Designing a minibinder for late lactation protein B

The target is late lactation protein B from marsupials (Metatheria): MKVLFLTIALSLFSILQAQDSSSSEEQFEGTYFVKAIVTDSEFFEKNKPKALSPLTVTHLSNGDLEAKFTTNMNGICEEIKMKFEKTDKPGIFSTNDGSRQVLIEKTSVRDHWILFCEGELHGMQVRIAKLLGPHTDENPKAFQEFKKFVSLKRFNEEKINIPRQTETCIPEHV

The starting minibinder: MKKEILESIKEKLIIVESVGYDGAGKKEYKEAYNIVYRHFTEEEKKVYEEMRKKYGLKNPYQAVEFLDEEIEKLQ

The two are predicted to dock like this:
């Protein structure tokens, strides 16, 4: 009787832990279009890139994330990389200088993620949220969830920007 | 000073700033700047470097703010 009860309790505990943490941010890998952006930064609202290429995310062997995108400059494809350092909190990463944190949150829509970065840049507190998705096509359900996130974080929903998409180019050197 | 040149410089520097807003650290920010700067034309480099020295612009953020004002004056 005691042994059976303990076995059942351990099974339920394992299910809850697996549901809670291990599957969420580990699934955040591959290539994503930036579907929507909102920020508190007046500078960034005024000074947006005209178009955005997809973000390619890879987990490094130590648990850090590498995010990269490409940009075509004068007919030459350049690759720009960013590294986010794993923290002890699932789904929360930090910049290598510790100035900002990045939260990765899964939506209810497959391969749609919310990226929320906050912290200090140029001596100012800044916050930015992005909706990421696997295709250029709109997903109304994912966008509705993004609007709810934006409202909960007390952003101005009217400042949500839908960026123009560009394609990933291929750098000549790997 | 030609408006198209200032707009081209600003557009390129905005790429660097967007990397910072995406959460890149100081090292990745500097790497992004070096990549972007390599794609300045010789005229853009001349204009940008003279502007930086004359007005004491220390980073792409300050340069974009200055360029916003200068481009607006060329209406």
């Amino acid at each position: 009787m005691k042994v059976l009860f303990l076995t059942i309790a351990l099974s339920l505990f394992s299910i809850l832990q697996a549901q809670d943490s291990s599957s969420s941010e580990e699934q955040f890998e591959g290539t994503y279009f930036v579907k929507a952006i909102v920020t508190d930064s007046e500078f960034f609202e005024k000074n947006k890139p005209k178009a955005l290429s997809p973000l390619t995310v890879t987990h490094l062997s130590n648990g850090d994330l590498e995010a990269k995108f490409t940009t075509n400059m004068n007919g030459i494809c350049e690759e720009i990389k960013m590294k986010f350092e794993k923290t002890d909190k699932p789904g929360i990463f930090s910049t290598n200088d510790g100035s900002r944190q990045v939260l990765i949150e899964k939506t209810s829509v497959r391969d749609h993620w919310i990226l929320f970065c906050e912290g200090e840049l140029h001596g100012m507190q800044v916050r930015i949220a992005k909706l990421l998705g696997p295709h250029t096509d709109e997903n109304p359900k994912a966008f509705q969830e993004f609007k709810k996130f934006v409202s909960l974080k007390r952003f101005n929903e009217e400042k949500i920007n839908i960026p123009r998409q560009t394609e990933t180019c291929i750098p000549e050197h790997v | 000073m030609k408006k198209e040149i200032l707009e081209s410089i600003k557009e390129k520097l905005i790429i660097v700033e967007s990397v910072g807003y995406d959460g890149a650290g100081k090292k990745e920010y500097k790497e992004a700047y070096n990549i972007v700067y390599r794609h300045f034309t010789e005229e853009e480099k001349k204009v940008y470097e003279e502007m930086r020295k004359k007005y004491g612009l220390k980073n792409p953020y300050q340069a974009v703010e200055f360029l916003d004002e200068e481009i607006e004056k060329l209406q």

All structures and binding effects described here are predicted by computer, and none has been measured at the bench.

What happens when the starting binder takes the changes D22E/E65P?

Prediction: The variant is expected to bind about as well as the starting design, which stays on as the parent. The binder's Glu22 keeps the salt bridge to target Lys130 and the contact with Met82, and its longer side chain also reaches Leu55. Meanwhile, binder Pro65 gives up most of the glutamate's contact with target Phe43, so gains and losses may cancel.

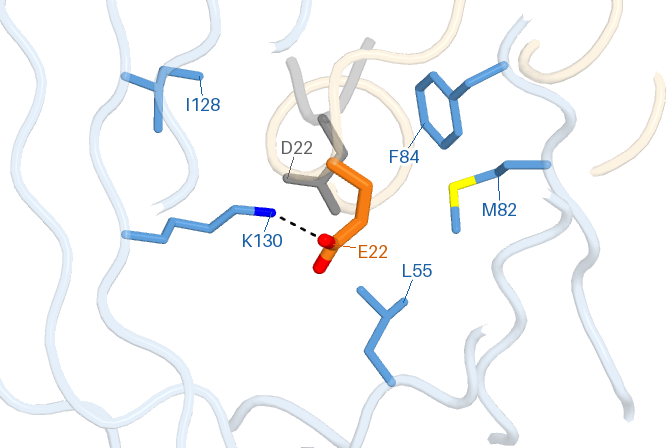
D22E beside target Leu55, Met82 and Lys130, with the old side chain in gray, the new one in orange and the target's residues in blue. Dashes in these pictures mark polar contacts in a single prediction; some don't hold up in repeat predictions, and the text doesn't count them.

How does the binder fare with E11F/I14W?

Prediction: It is expected to be a weaker binder, so the parent stays. Binder Trp14 adds target Phe43, Phe44 and Lys48 to the isoleucine's contacts with Asn47 and Pro49. But binder Phe11 finds no steady partner, whereas the glutamate forms a salt bridge with target Lys50. Either the lost charge pair or the tryptophan's bulk could be responsible.

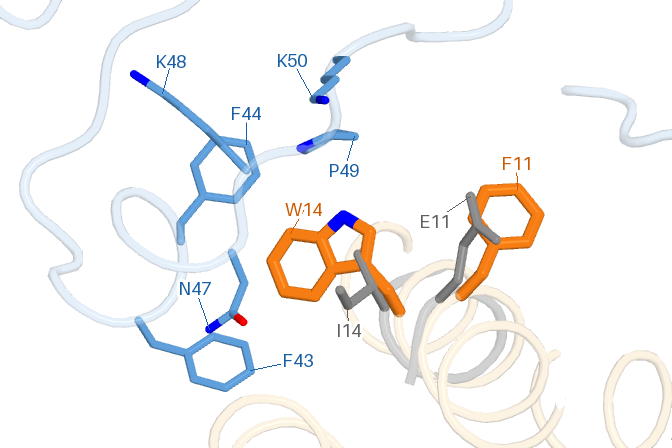
I14W and E11F with target Phe43, Phe44 and the stretch from Asn47 to Lys50.

What does E11D/K27D do?

Prediction: Binding is expected to be much the same, and the parent is kept. The binder's shorter Asp11 only grazes target Lys50, losing the salt bridge, and Asp27 loses the lysine's faint contact with target Asn96. This suggests that the bridge to Lys50 is not essential.

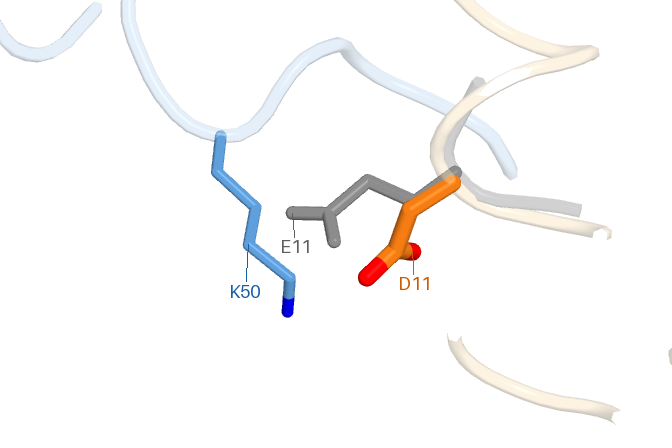
E11D next to target Lys50.

Where does I15V leave the design?

Prediction: Expected binding is level with the parent's, and the change is not adopted. Binder Ile15 only brushes target Phe69, Thr71, Met73 and Ile80, and valine retains just the light touch on Ile80. With packing this loose, there is probably little to lose by removing a carbon.

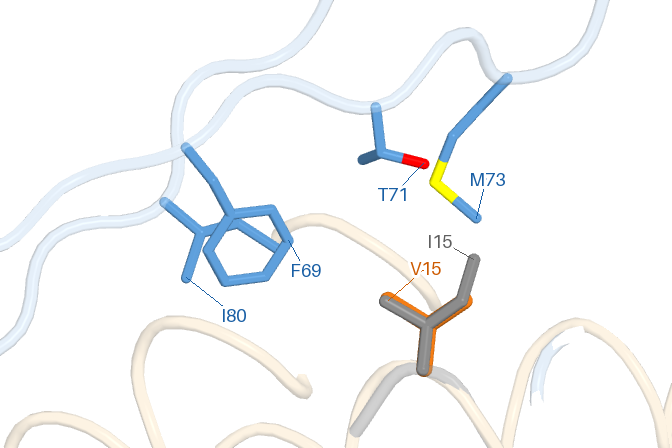
I15V among target Phe69, Thr71, Met73 and Ile80.

What is the effect of Y61F/D68Q?

Prediction: This variant is expected to be a comparable binder, so the parent stands. Without the tyrosine's hydroxyl, binder Phe61 still rests against target Phe43 and His122 but no longer against Met124. Binder Gln68, like the aspartate, skims target Lys46 and Asn47. Both changes preserve the general shape of the side chain, which may be why they are tolerated.

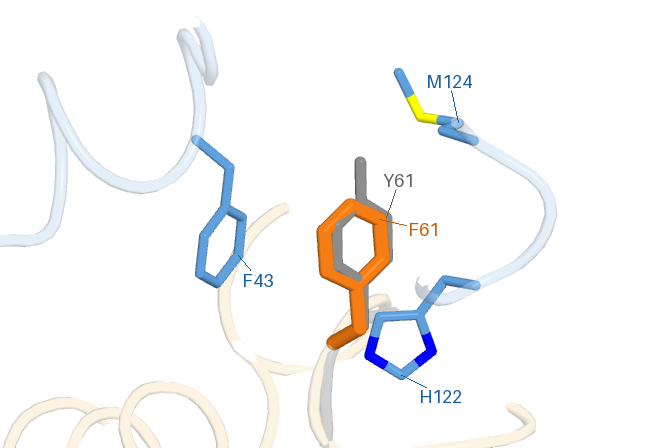
Y61F with target Phe43, His122 and Met124.

How does D22S/E28D compare with the parent?

Prediction: It is expected to be a stronger binder and becomes the new parent. In the binder's first helix, Ser22 replaces the salt bridge to target Lys130 with a hydrogen bond and still contacts Met82. In the second helix, Asp28 keeps its hold on target Met82 and the Lys83 backbone but drops the hydrogen bond to Asn96.

These contacts do not readily explain a gain. Burying a charge is costly, so a small neutral group may sit more comfortably beside the target's nonpolar Met82, but the two changes are not tested separately.

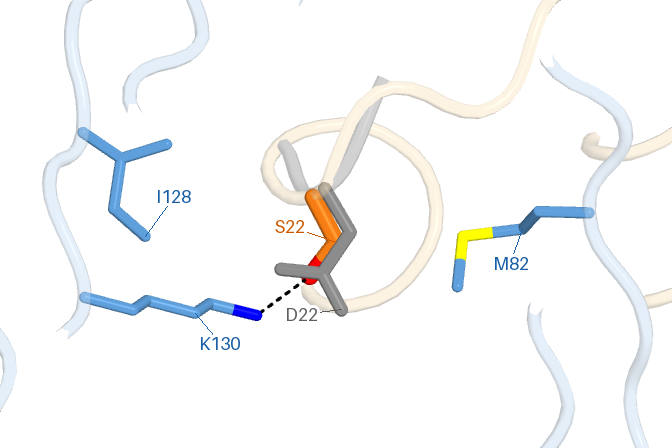
D22S with target Met82, Ile128 and Lys130.

What comes of Y21A?

Prediction: The result is expected to be a stronger binder, and the change is carried forward. Binder Tyr21 lies against target Ser41, Phe44, Leu121 and Val126, with a hydrogen bond to Ser41. Alanine keeps only Phe44 of these, and its backbone takes over hydrogen bonding to target Arg100 from binder Gly20 and Ala24.

Elsewhere, binder Ile14 and Asp68 pick up packing against target Lys48 and Lys46, respectively. One reading is that the large ring, for all its contacts, keeps the binder from seating well.

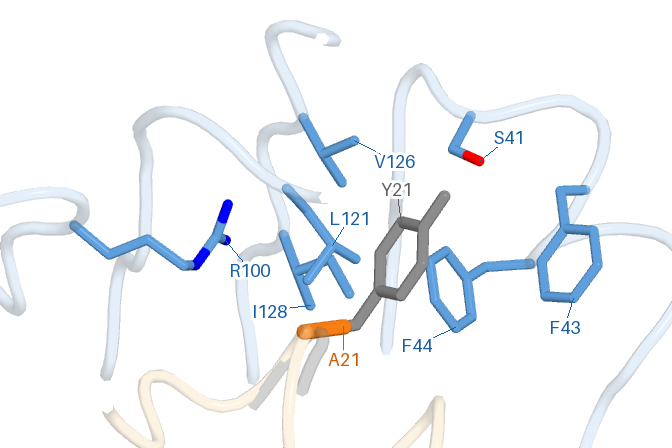
Y21A amid target Ser41, Phe44, Arg100, Leu121 and Val126.

How does the design respond to S18G/D68I?

Prediction: Weaker binding is expected, and the variant is set aside. Binder Ile68 exchanges the aspartate's salt bridge to target Lys46 for contact with Phe43 and Asn47. Binder position 18 hardly meets the target with either residue, but glycine tends to destabilize a helix. The cost could come from either change.

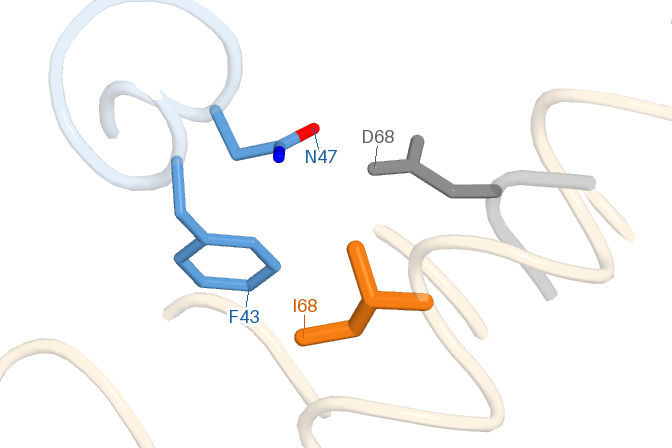
D68I near target Phe43 and Asn47, with the old binder overlaid on the new pose.

What about H39Q/N59D?

Prediction: This pair is expected to make a stronger binder, which takes over as the parent. Binder His39 hydrogen bonds to target Glu78 and the Met73 backbone. Gln39 bonds instead to the backbone of target Thr71 and Ile76, while still nestling against Met73, Ile76 and Glu78. Binder Asp59, in a loop, loses most of the asparagine's contact with target His122.

The binder's Glu11 and Lys12 also come to rest on target Met73, and its Ile15 on target Pro49. A flexible amide may suit the backbone of these strands better than a rigid ring, though a contribution from N59D cannot be excluded.

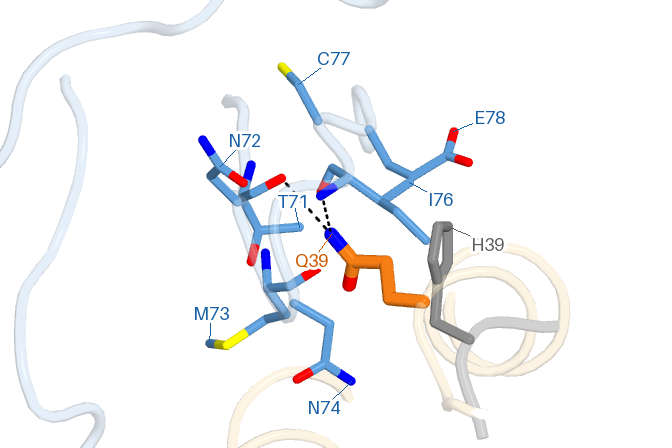
H39Q with target Thr71, Met73, Asn74, Ile76 and Glu78.

What follows from E11Y/K12N?

Prediction: The variant is expected to be a weaker binder and is dropped. Binder Tyr11 stays against target Lys50 but loses the glutamate's contact with Met73, which binder position 12 still touches as asparagine. Both changes remove a charge from the first helix, but the small shift in contacts does not reveal the cause.

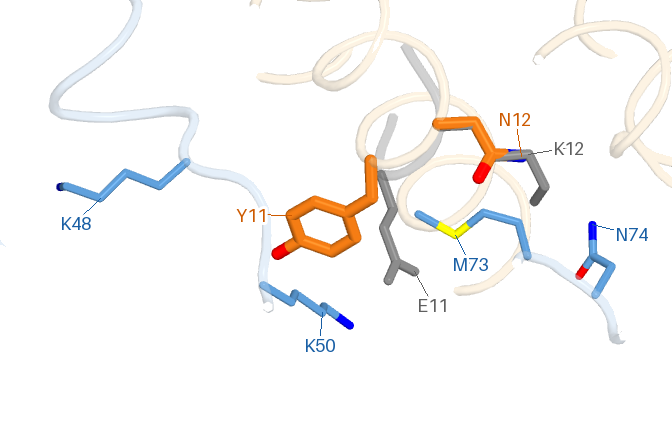
E11Y and K12N near target Lys48, Lys50, Met73 and Asn74.

What if A21Y/Q39H restores two of the starting residues?

Prediction: A weaker binder is expected, so the parent keeps Ala21 and Gln39. Binder Tyr21 contacts target Thr39, Phe44 and Ile128 but lacks the alanine's backbone hydrogen bond to Arg100. Binder His39 bonds to target Glu78 in place of the Thr71 and Ile76 backbone. This agrees with the earlier results at both positions, without showing how the loss is shared.

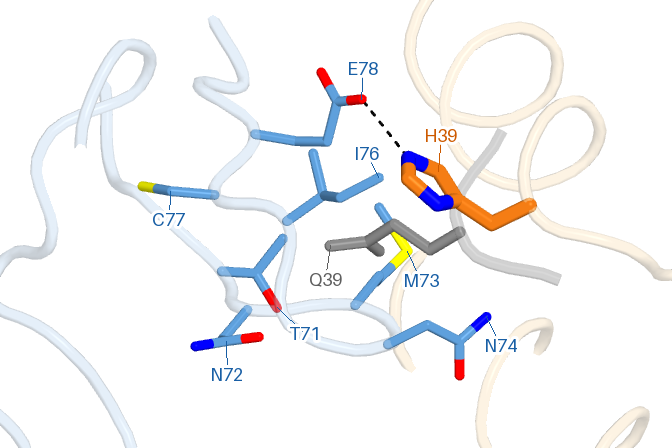
Q39H with target Thr71, Met73, Ile76 and Glu78.

How does E17F/T41V perform?

Prediction: No clear difference in binding is expected, and the parent remains. Binder Phe17 lies against target Phe43, Phe44 and His122, as the glutamate does, but cannot keep the hydrogen bond to His122. Binder Tyr29 gains a bond to that histidine, perhaps compensating. In a binder loop, Val41 meets target Asn74 just as threonine does.

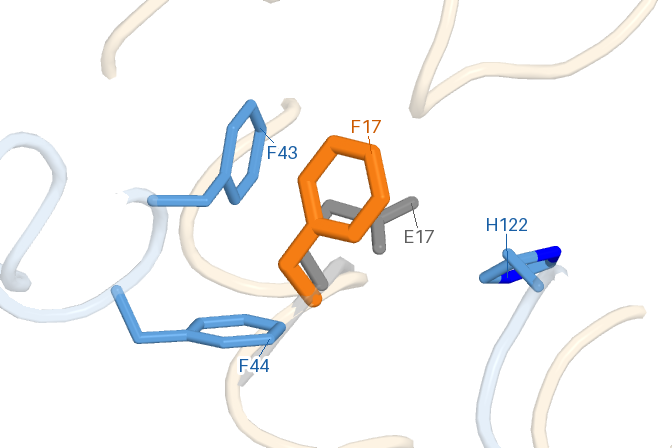
E17F against target Phe43, Phe44 and His122.

What does G25S/D28E bring?

Prediction: The variant is expected to bind about as strongly as the parent and is not taken up. Binder position 25 only skims target Thr95 and Asn96 either way. Binder Glu28, like the aspartate, touches target Met82 and hydrogen bonds to the Lys83 backbone. Either acid seems to serve, which hints that D22S matters more in the earlier D22S/E28D pair, although it does not prove it.

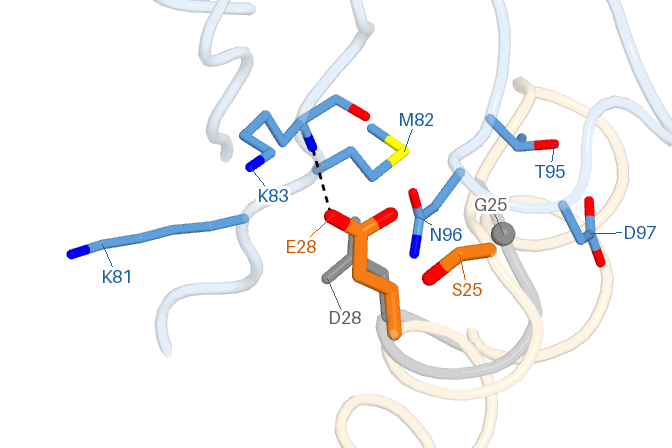
D28E and G25S with target Met82, Lys83, Thr95 and Asn96.

How does A32G/E44D turn out?

Prediction: Expected binding holds steady, and the parent is retained. Binder Gly32 loses most of the alanine's contact with target Ile80, and Asp44, in the binder's third helix, loses the hydrogen bond to target Asn74. These may be minor contacts, or gains elsewhere may offset them, such as a hydrogen bond from binder Asp68 to target Asn47.

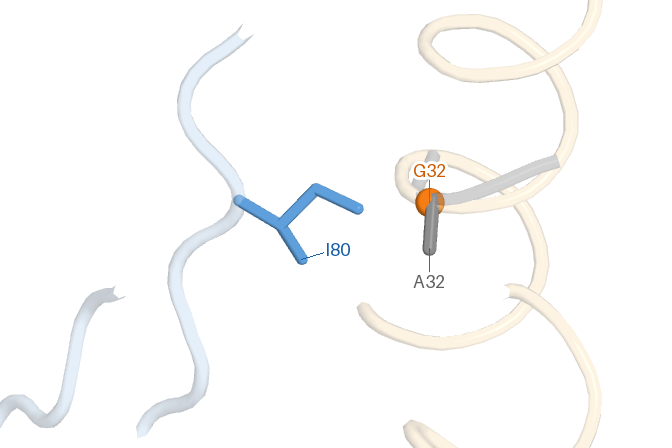
A32G beside target Ile80.

What happens with A24V/Q39M?

Prediction: It is expected to be an equally good binder, more or less, and does not replace the parent. Binder Val24 reaches target Phe84 as well as Met82. Binder Met39 cannot make the glutamine's side-chain hydrogen bonds, but it lies along target Thr71, Asn72, Met73, Ile76 and Glu78 and keeps the backbone bond to Asn74. Extra packing at either position may make up for the missing polar contacts.

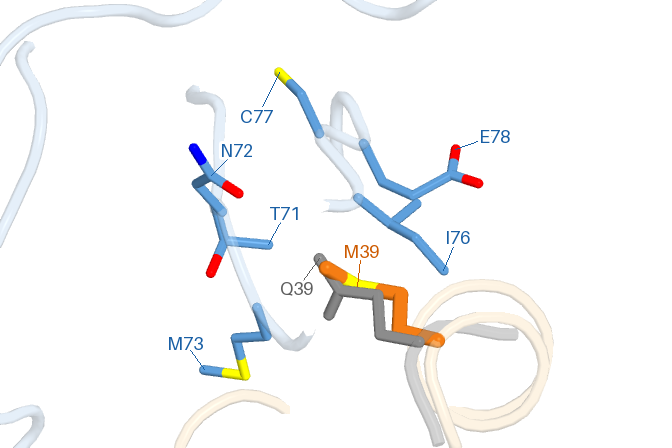
Q39M along target Thr71, Asn72, Met73, Ile76 and Glu78.

What does A32G do by itself?

Prediction: Binding is expected to be essentially unchanged, so the parent keeps Ala32. Removing the binder's methyl group again leaves only a light touch on target Ile80, this time with no gains elsewhere. That contact appears to contribute little.

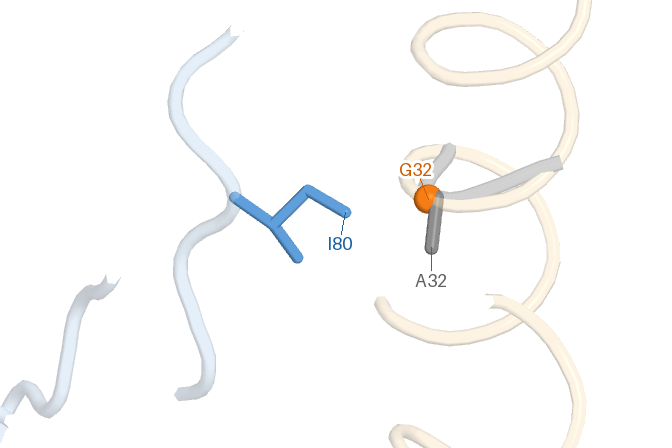
A32G with target Ile80.

How does I14L/E65L compare?

Prediction: This variant is expected to be a weaker binder and is discarded. Binder Ile14 fits against the target loop of Asn47, Lys48 and Pro49, while leucine meets only Asn47 and Phe43. Neighboring binder Ile15 also loses target Pro49. Binder Leu65 keeps the glutamate's contact with target Phe43. A poorer fit to the loop is a plausible cause, though E65L may play a part.

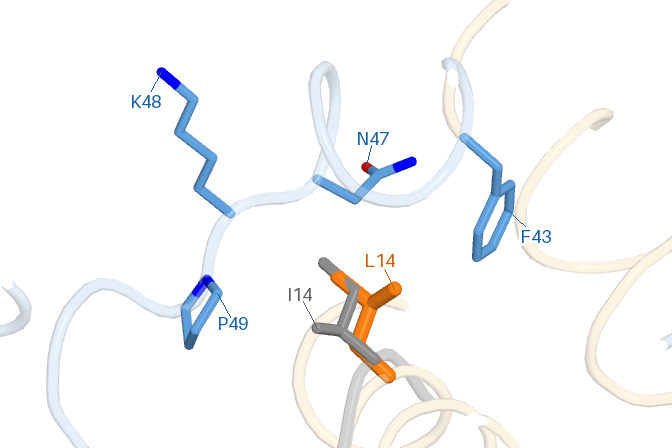
I14L with target Phe43, Asn47, Lys48 and Pro49.

What is the result of G25R/I35Y?

Prediction: The variant is expected to be a far weaker binder, and the parent stays. Where binder Gly25 scarcely meets the target, Arg25 presses against target Thr95 and Lys83, bringing positive charges together. Binder Tyr35 keeps the isoleucine's contact with target Ile80 but loses Glu78. Charge repulsion and an ill-fitting ring could both contribute.

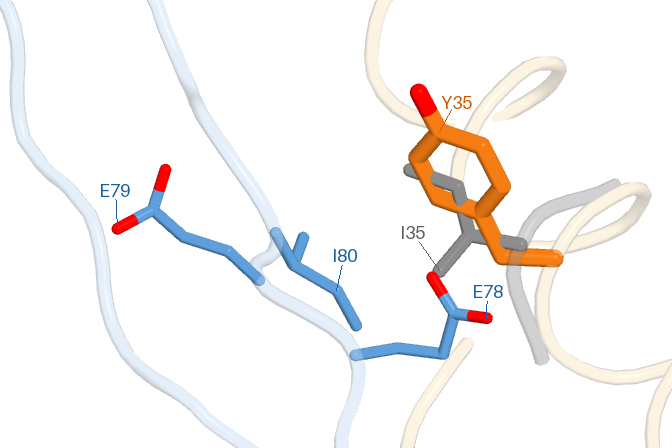
I35Y beside target Glu78, Glu79 and Ile80.

The best design overall carries Y21A/D22S/E28D/H39Q/N59D. Its interface is predicted with confidence, and it is expected to be a far stronger binder than the starting design.

Its sequence: MKKEILESIKEKLIIVESVGASGAGKKDYKEAYNIVYRQFTEEEKKVYEEMRKKYGLKDPYQAVEFLDEEIEKLQ

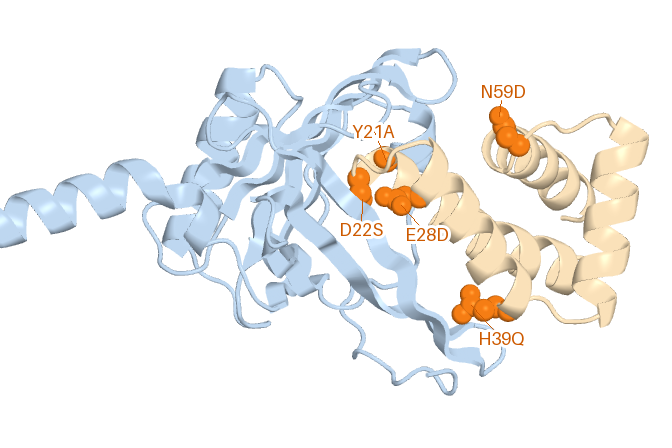
The final complex, with the target in pale blue, the binder in pale orange and the side chains that differ from the start as orange spheres.

The predictions favor a binder whose first helix supplies much of the nonpolar contact: Ile14 on the target loop from Asn47 to Pro49, Ile15 on target Pro49, Phe69 and Met73, and Val19 on target Phe69, Ile80 and Met82. The second helix follows the target's strands, with an acid at position 28 bonding to the target Lys83 backbone, and Ile35 and Arg38 meeting target Glu78. From the fourth helix, Tyr61 and Val64 cover target Phe43.

The clearest predicted preference is for a small alanine over tyrosine at binder position 21. With less certainty, because they arrive in paired changes, the predictions also favor a small, neutral, polar residue at position 22 facing target Lys130, and glutamine over histidine at position 39, where methionine also seems acceptable.

The changes to avoid likewise come from pairs, so each is only a suspect. The largest predicted loss combines a positive charge at binder position 25, near target Lys83, with an aromatic ring at position 35. Weaker binding is also predicted for variants that replace binder Ile14, put an aromatic residue at position 11, or combine glycine at position 18 with the loss of Asp68's salt bridge. On this target, the predictions seem to reward a comfortable fit more than added bulk.